# Reading an antibody interface on a LysM domain protein

The target is a LysM domain-containing protein from Actinomycetota, possibly a single domain of it: MQQADATPTPEGQLTESVSVVVQPGDTLWGIASALAPESDPRALVDQLSDLAGGSQIQPGQQLVVPVHWLD

The starting binder is an antibody Fv: VH: EVQLVESGGGLVQPGGSLRLSCAASGFSLSRYAIHWVRQAPGKGLEWVASISTKNDLTSYADSVKGRFTISADTSKNTAYLQMNSLRAEDTAVYYCARRGKRRRRSGGPVTTFAYWGQGTLVTVSS VL: DIQMTQSPSSLSASVGDRVTITCRASQSNSYFFAWYQQKPGKAPKLLIYSATNLQSGVPSRFSGSRSGTDFTLTISSLQPEDFATYYCQQRFVSRWIFTFGQGTKVEIK

Structure prediction before any mutation:
Amino acid sequence: MQQADATPTPEGQLTESVSVVVQPGDTLWGIASALAPESDPRALVDQLSDLAGGSQIQPGQQLVVPVHWLD
Amino acid sequence: EVQLVESGGGLVQPGGSLRLSCAASGFSLSRYAIHWVRQAPGKGLEWVASISTKNDLTSYADSVKGRFTISADTSKNTAYLQMNSLRAEDTAVYYCARRGKRRRRSGGPVTTFAYWGQGTLVTVSS
Amino acid sequence: DIQMTQSPSSLSASVGDRVTITCRASQSNSYFFAWYQQKPGKAPKLLIYSATNLQSGVPSRFSGSRSGTDFTLTISSLQPEDFATYYCQQRFVSRWIFTFGQGTKVEIK
């Protein structure tokens, strides 16, 4: 399965996303920490929770994360 | 100016221990992760370990888990790689590295290794 | 642990040739993918980050692209200073771990 790659950027659109497939034992904290290891994960956890529809995530669930959230 | 200087390499017997240092300047280890990458003589590059003091996050290659410990002292702006239970296959030049600067536009940070030290040689031999 | 298959292991080419090196990654993302150049006795040098972006100071004859699971480094017109070993690298999307390809040695005929 191809990861979400960059597509040409129209003005005003998000440019890049990465796809995360939730693994058994993953938590939003763990995923956030791995995606942005040099940043406080708390803000990204909140963003991922909103994206996922809550903190309960299931193995196999796909999260399409905008790259600019990883700042 | 970003610089990374490795030290502490040398000759050690199998089963021995050695601690490598990566002295950083031009940036703070409190804000940037440090990565160790090694290269056995005549062989390719192998990532070894990474640390972010910001998140107290560490990560290790399977080949070194349980034997190597990465750490950092932000007051000295220096990262360390404690290598225990050394084996002949750990013989390598050890580099430390840091990611590149943030992209100036809406992209995320460069997440690949733009800055490298000169390397320090570790030889594990009887 | 995800492995990358880099090909060829070595190649010989003449100055001016177009050179293509491929790295197949079973699980990877363009954002976390890079190419490096390494000359004997030297530390690696970053060439391409995020699969297609040229690092500052790298000549424009170098380019990166992706098709499916295949990532490609292209040197459009090989120069004498391009004899080196080239490595691909990925970082997994949800894991803070890195993997390098085994390298491609580029030699002049």

H: and L: mark the antibody's heavy and light chains, each numbered sequentially, and target residues carry no prefix. At the start, the heavy chain grips the target's P37–S39 loop, where H:R99 pairs with E38. The light chain covers nonpolar V18, V20, V67 and L70, and reaches acidic D26.

Every structure and binding effect here is computed, and none is measured.

## Round 1

Problem: If we introduce L:S28H and L:N29L, should we expect a better binder?

Solution: No, expect a decline. In CDR-L1, position 28 goes from no stable contact to grazing D5, while leucine at 29 leaves V18 for A6, E16 and V67. The binder shifts, losing the H:K54 contact with E38 and the L:R91 hydrogen bond to A34. The new contacts apparently do not repay these losses.

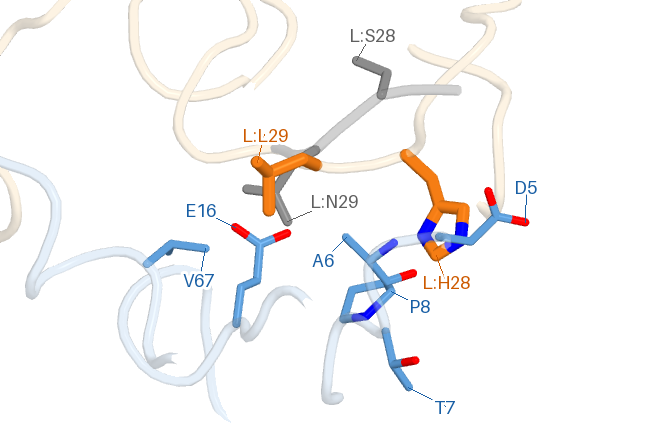
L:S28H and L:N29L near D5, A6, E16 and V67, with the old binder overlaid on the new pose (old side chains gray, new orange, target blue). The close-ups each come from a single predicted structure, whose polar contacts are dashed; the discussion ignores those that don't recur across predictions.

## Round 2

Problem: Do H:A33I and H:N55S bring a predicted gain in affinity?

Solution: No, predicted affinity falls. Isoleucine in CDR-H1 keeps alanine's hold on E38 and adds P37, while serine in CDR-H2 preserves the hydrogen bonds to the P37 and S39 backbone. The pose moves, but these contacts do not explain the decline.

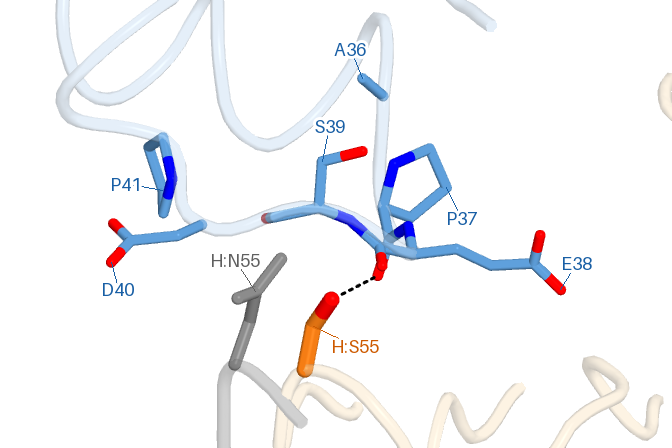
H:N55S beside the target's A36–P41 stretch.

## Round 3

Problem: Does a variant with H:A33K and L:V93F outperform the best design so far?

Solution: No, it is predicted to underperform badly. H:A33 sits against E38 and L:V93 against V18 and V20, but the variant cannot be placed reliably on the target. Both replacements are much larger, so crowding is plausible, though unproven.

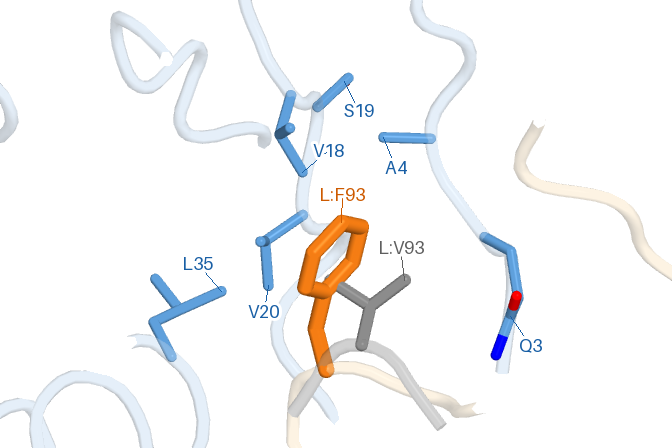
L:V93F near V18, V20 and L35.

## Round 4

Problem: Do H:R105F and H:S106K enhance binding?

Solution: Yes, modelled binding improves, and both carry forward. In CDR-H3, position 105 makes no lasting contact before or after, and 106 gives up a faint touch on H68 and D71. Nearby, the H:G108 backbone gains a hydrogen bond to D71 as H:P109 leaves that residue. The benefit may be indirect, through loop shape.

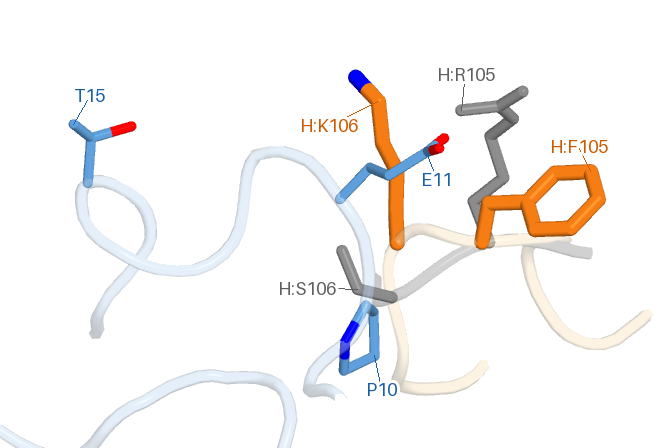
H:R105F and H:S106K, with target P10, E11 and T15.

## Round 5

Problem: Evaluate H:K54L with L:W96F: better, worse or equivalent?

Solution: A much worse binder, by prediction. Leucine in CDR-H2 still meets E38 and adds S39, and the smaller ring in CDR-L3 still rests on P37. Yet the binder moves, breaking the H:R103–E16 salt bridge and the H:G108–D71 hydrogen bond. Removing a positive charge beside E38 may contribute.

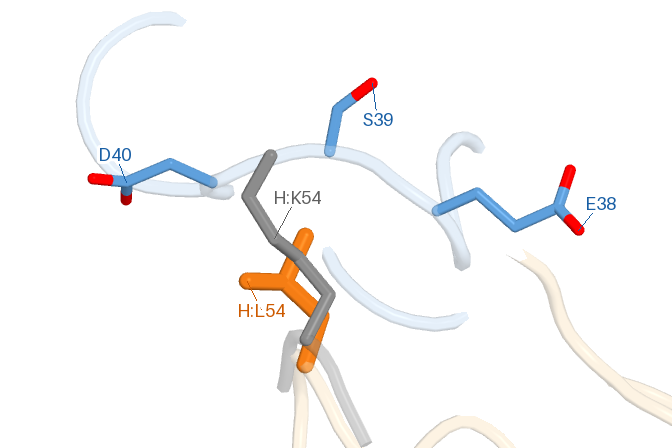
H:K54L beside E38, S39 and D40.

## Round 6

Problem: If we introduce H:Y32F and L:S94P, should we expect improvement?

Solution: Yes, improvement is expected, and both join the best design so far. In CDR-H1, tyrosine only grazes E38, whereas phenylalanine lies against it. In CDR-L3, serine's loose touches become proline's firm contact with V20, Q23 and I31. A rigid, nonpolar ring plausibly suits this partly hydrophobic patch. H:S52 and H:N55 also settle against P37, and H:K54 against S39. The two substitutions cannot be credited separately.

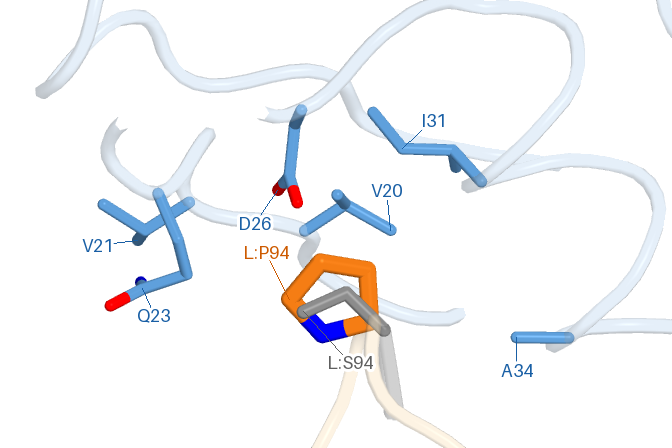
L:S94P among V20, Q23, I31 and neighbouring residues.

## Round 7

Problem: Do H:R31Y and L:F92S raise affinity?

Solution: No, computed affinity drops sharply. Position 31 in CDR-H1 merely brushes E38 either way, but loses its positive charge. Serine in CDR-L3 gives up the ring's contact with Q23 and only skims Q3 as the pose changes. Lost packing, lost attraction or both could be responsible.

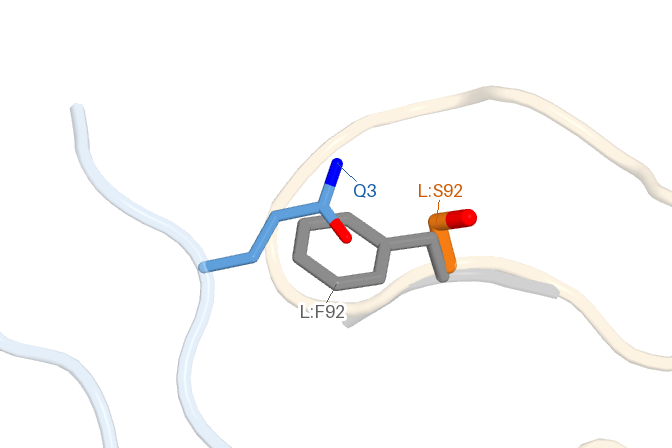
L:F92S near Q3, with the old binder overlaid on the new pose.

## Round 8

Problem: Does a variant with L:F32L and L:R95N outperform the best design so far?

Solution: No, it is predicted to fall far behind. L:F32 in CDR-L1 covers V18 and L35. L:R95 in CDR-L3 lies along Q23, hydrogen-bonds to the P24 backbone and forms a salt bridge with D26. Neither replacement holds the target, and the binder shifts. Leucine probably lacks the ring's breadth, and asparagine lacks arginine's reach and charge.

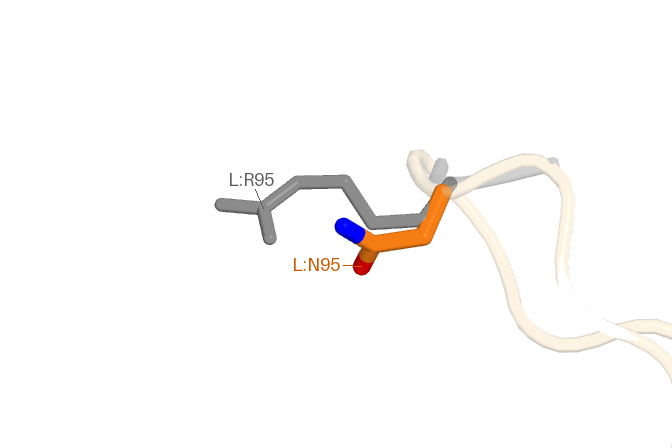
L:R95N with the old binder overlaid on the new pose, and no target residue close enough to draw.

## Round 9

Problem: Do H:K54F and L:P94S enhance binding?

Solution: No, they greatly reduce predicted binding. Phenylalanine keeps E38 and S39 and adds D40, but offers these acids no countercharge. Serine only brushes the patch that proline fills, and H:S52 and H:N55 no longer press on P37. Either change could matter.

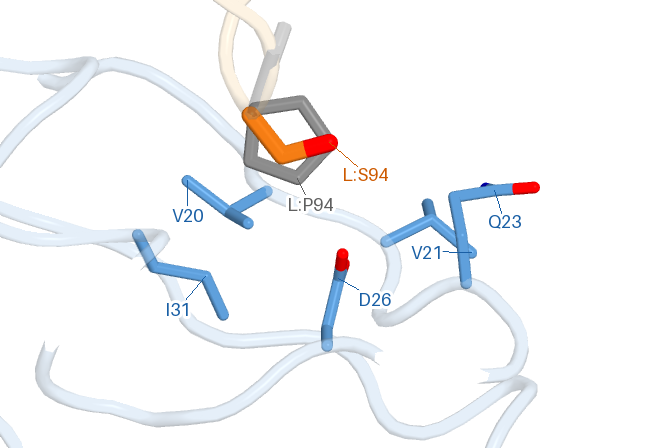
L:P94S near V20, Q23 and I31.

## Round 10

Problem: Evaluate H:A33V with L:R95M: better, worse or equivalent?

Solution: Far worse in the model. Valine retains E38 and adds P37. Methionine loses arginine's contacts with Q23, P24 and D26, while L:F32 leaves L35 and L:F92 leaves Q23. Methionine is long but neutral, suggesting that length alone is insufficient at 95.

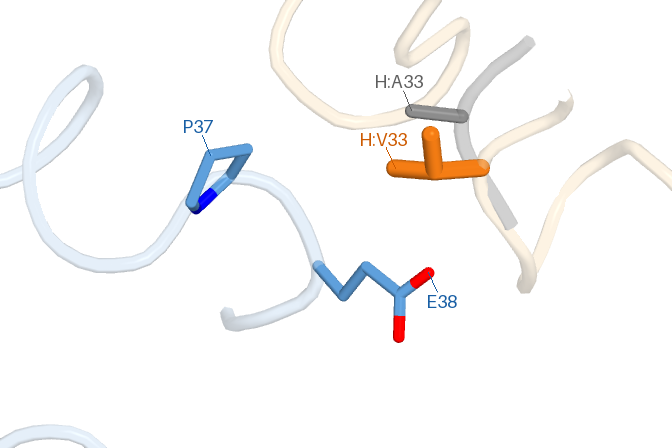
H:A33V beside P37 and E38.

## Round 11

Problem: If we introduce H:A33V and H:N55H, should we expect improvement?

Solution: No, expect a steep decline. Valine again adds P37. Histidine reaches P41 and still bonds to the P37 and S39 backbone, but loses asparagine's bond to A36. Across the interface, L:V93 trades V18 and V20 for L35. Extra bulk around the target loop may disturb the fit elsewhere.

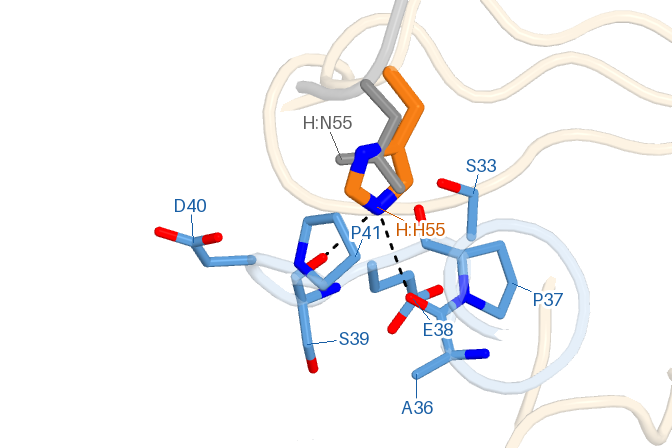
H:N55H beside A36, P37, S39 and P41.

## Round 12

Problem: Do H:A33G and L:F92Y bring a gain in affinity?

Solution: No, predicted affinity falls greatly. Glycine keeps the backbone hydrogen bond to E38 but has no methyl group to rest against it, and tyrosine loses phenylalanine's contact with Q23. The binder repositions: H:H35 gains a hydrogen bond to E38, while H:K54 leaves E38 and H:R103 leaves E16. Even small changes in size may unsettle this fit.

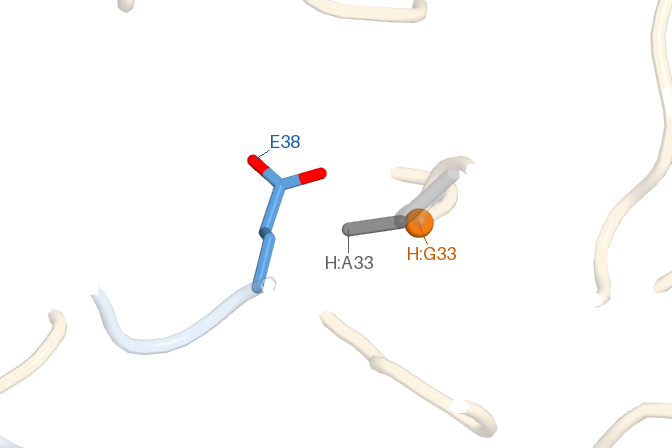
H:A33G near E38, with the old binder overlaid on the new pose.

## Round 13

Problem: Does a variant with H:K106S and L:P94S outperform the best design so far?

Solution: No, it is expected to underperform by a wide margin. Position 106 merely swaps a faint touch on H68 for one on L14. Serine at 94 again loosens contact with V20, Q23 and I31, and H:S52 and H:N55 again ease off P37. The repetition suggests that proline supports the wider interface, although it is never changed alone.

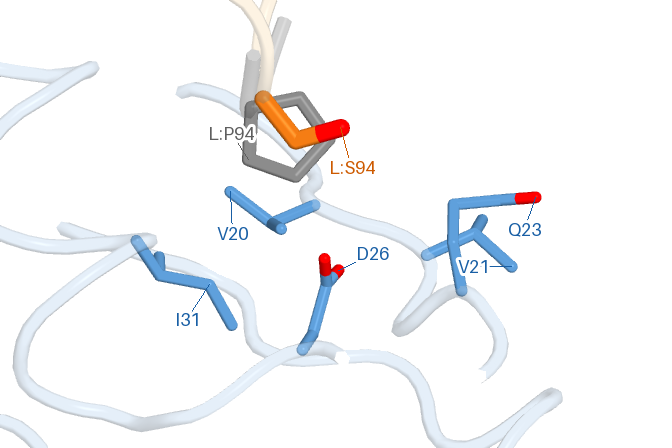
L:P94S facing V20, Q23, D26 and I31.

## Round 14

Problem: Do L:N29Y and L:P94I enhance binding?

Solution: No, they reduce modelled binding. Tyrosine keeps V18 and adds P8, E16 and V67, but loses asparagine's hydrogen bond to the S19 backbone. Isoleucine meets Q3 and L35 instead of proline's patch. In the altered pose, H:A33 loses its bond to E38. Nonpolar character alone seems not to replace proline's shape.

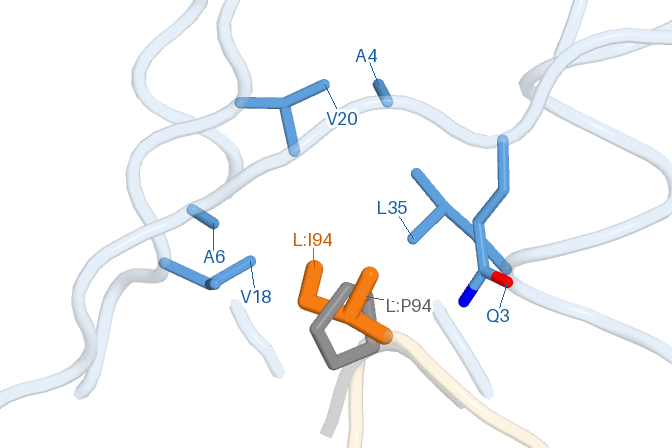
L:P94I near Q3 and L35, with the old binder overlaid on the new pose.

## Round 15

Problem: Evaluate H:A33G with H:K54D: better, worse or equivalent?

Solution: Much worse, as computed. Glycine again keeps only the backbone bond to E38. Aspartate abandons lysine's contact with E38 and just skims S39 and D40, plausibly repelled by the acidic loop. The pose shifts, costing packing against P37 and the salt bridge to E16.

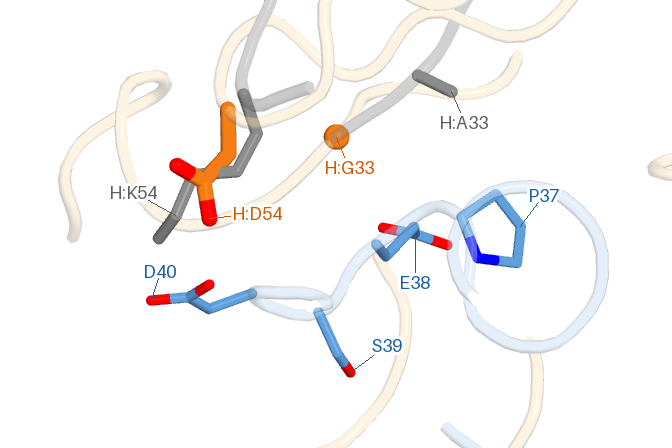
H:A33G and H:K54D beside P37, E38, S39 and D40.

## What this target wants

The best design overall comes from round 6 and carries H:Y32F, H:R105F, H:S106K and L:S94P. Its interface is modelled with confidence, and it is predicted to bind far better than the start.

Its sequence is: VH: EVQLVESGGGLVQPGGSLRLSCAASGFSLSRFAIHWVRQAPGKGLEWVASISTKNDLTSYADSVKGRFTISADTSKNTAYLQMNSLRAEDTAVYYCARRGKRRRFKGGPVTTFAYWGQGTLVTVSS VL: DIQMTQSPSSLSASVGDRVTITCRASQSNSYFFAWYQQKPGKAPKLLIYSATNLQSGVPSRFSGSRSGTDFTLTISSLQPEDFATYYCQQRFVPRWIFTFGQGTKVEIK

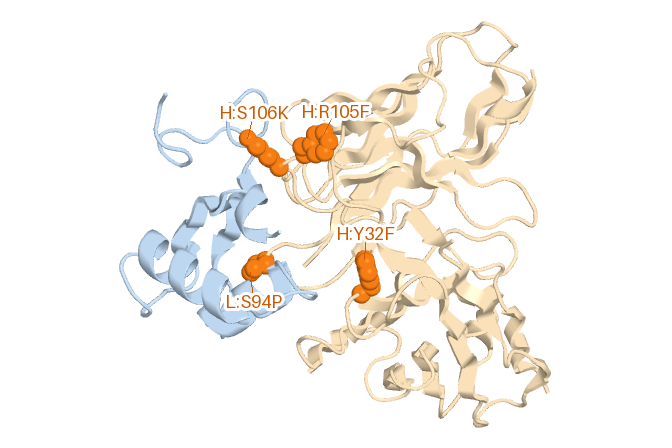
The final complex, with the target pale blue, the binder pale orange and side chains that differ from the start as orange spheres.

Because substitutions come in pairs, lessons about single positions remain inferences. Around the P37–S39 loop, the predictions favor small H:A33, aromatic H:F32 and L:W96, and polar H:S52 and H:N55 for hydrogen bonds to the target backbone. They favor positive charge opposite the acids: H:R99 and H:K54 at E38, H:R103 at E16 and L:R95 at D26.

On the light-chain side, they favor rings at L:Y31 and L:F32 over the surface around V18, with L:N29 bonding to S19. In CDR-L3, they favor L:R91 bonding to A34, L:F92 against Q23, compact L:V93 on V18 and V20, and rigid L:P94 against V20, Q23 and I31.

The predictions argue against resizing H:A33, removing the charge of H:K54 or L:R95, replacing L:F92 or L:P94, and pursuing new contacts that pull the binder out of this pose.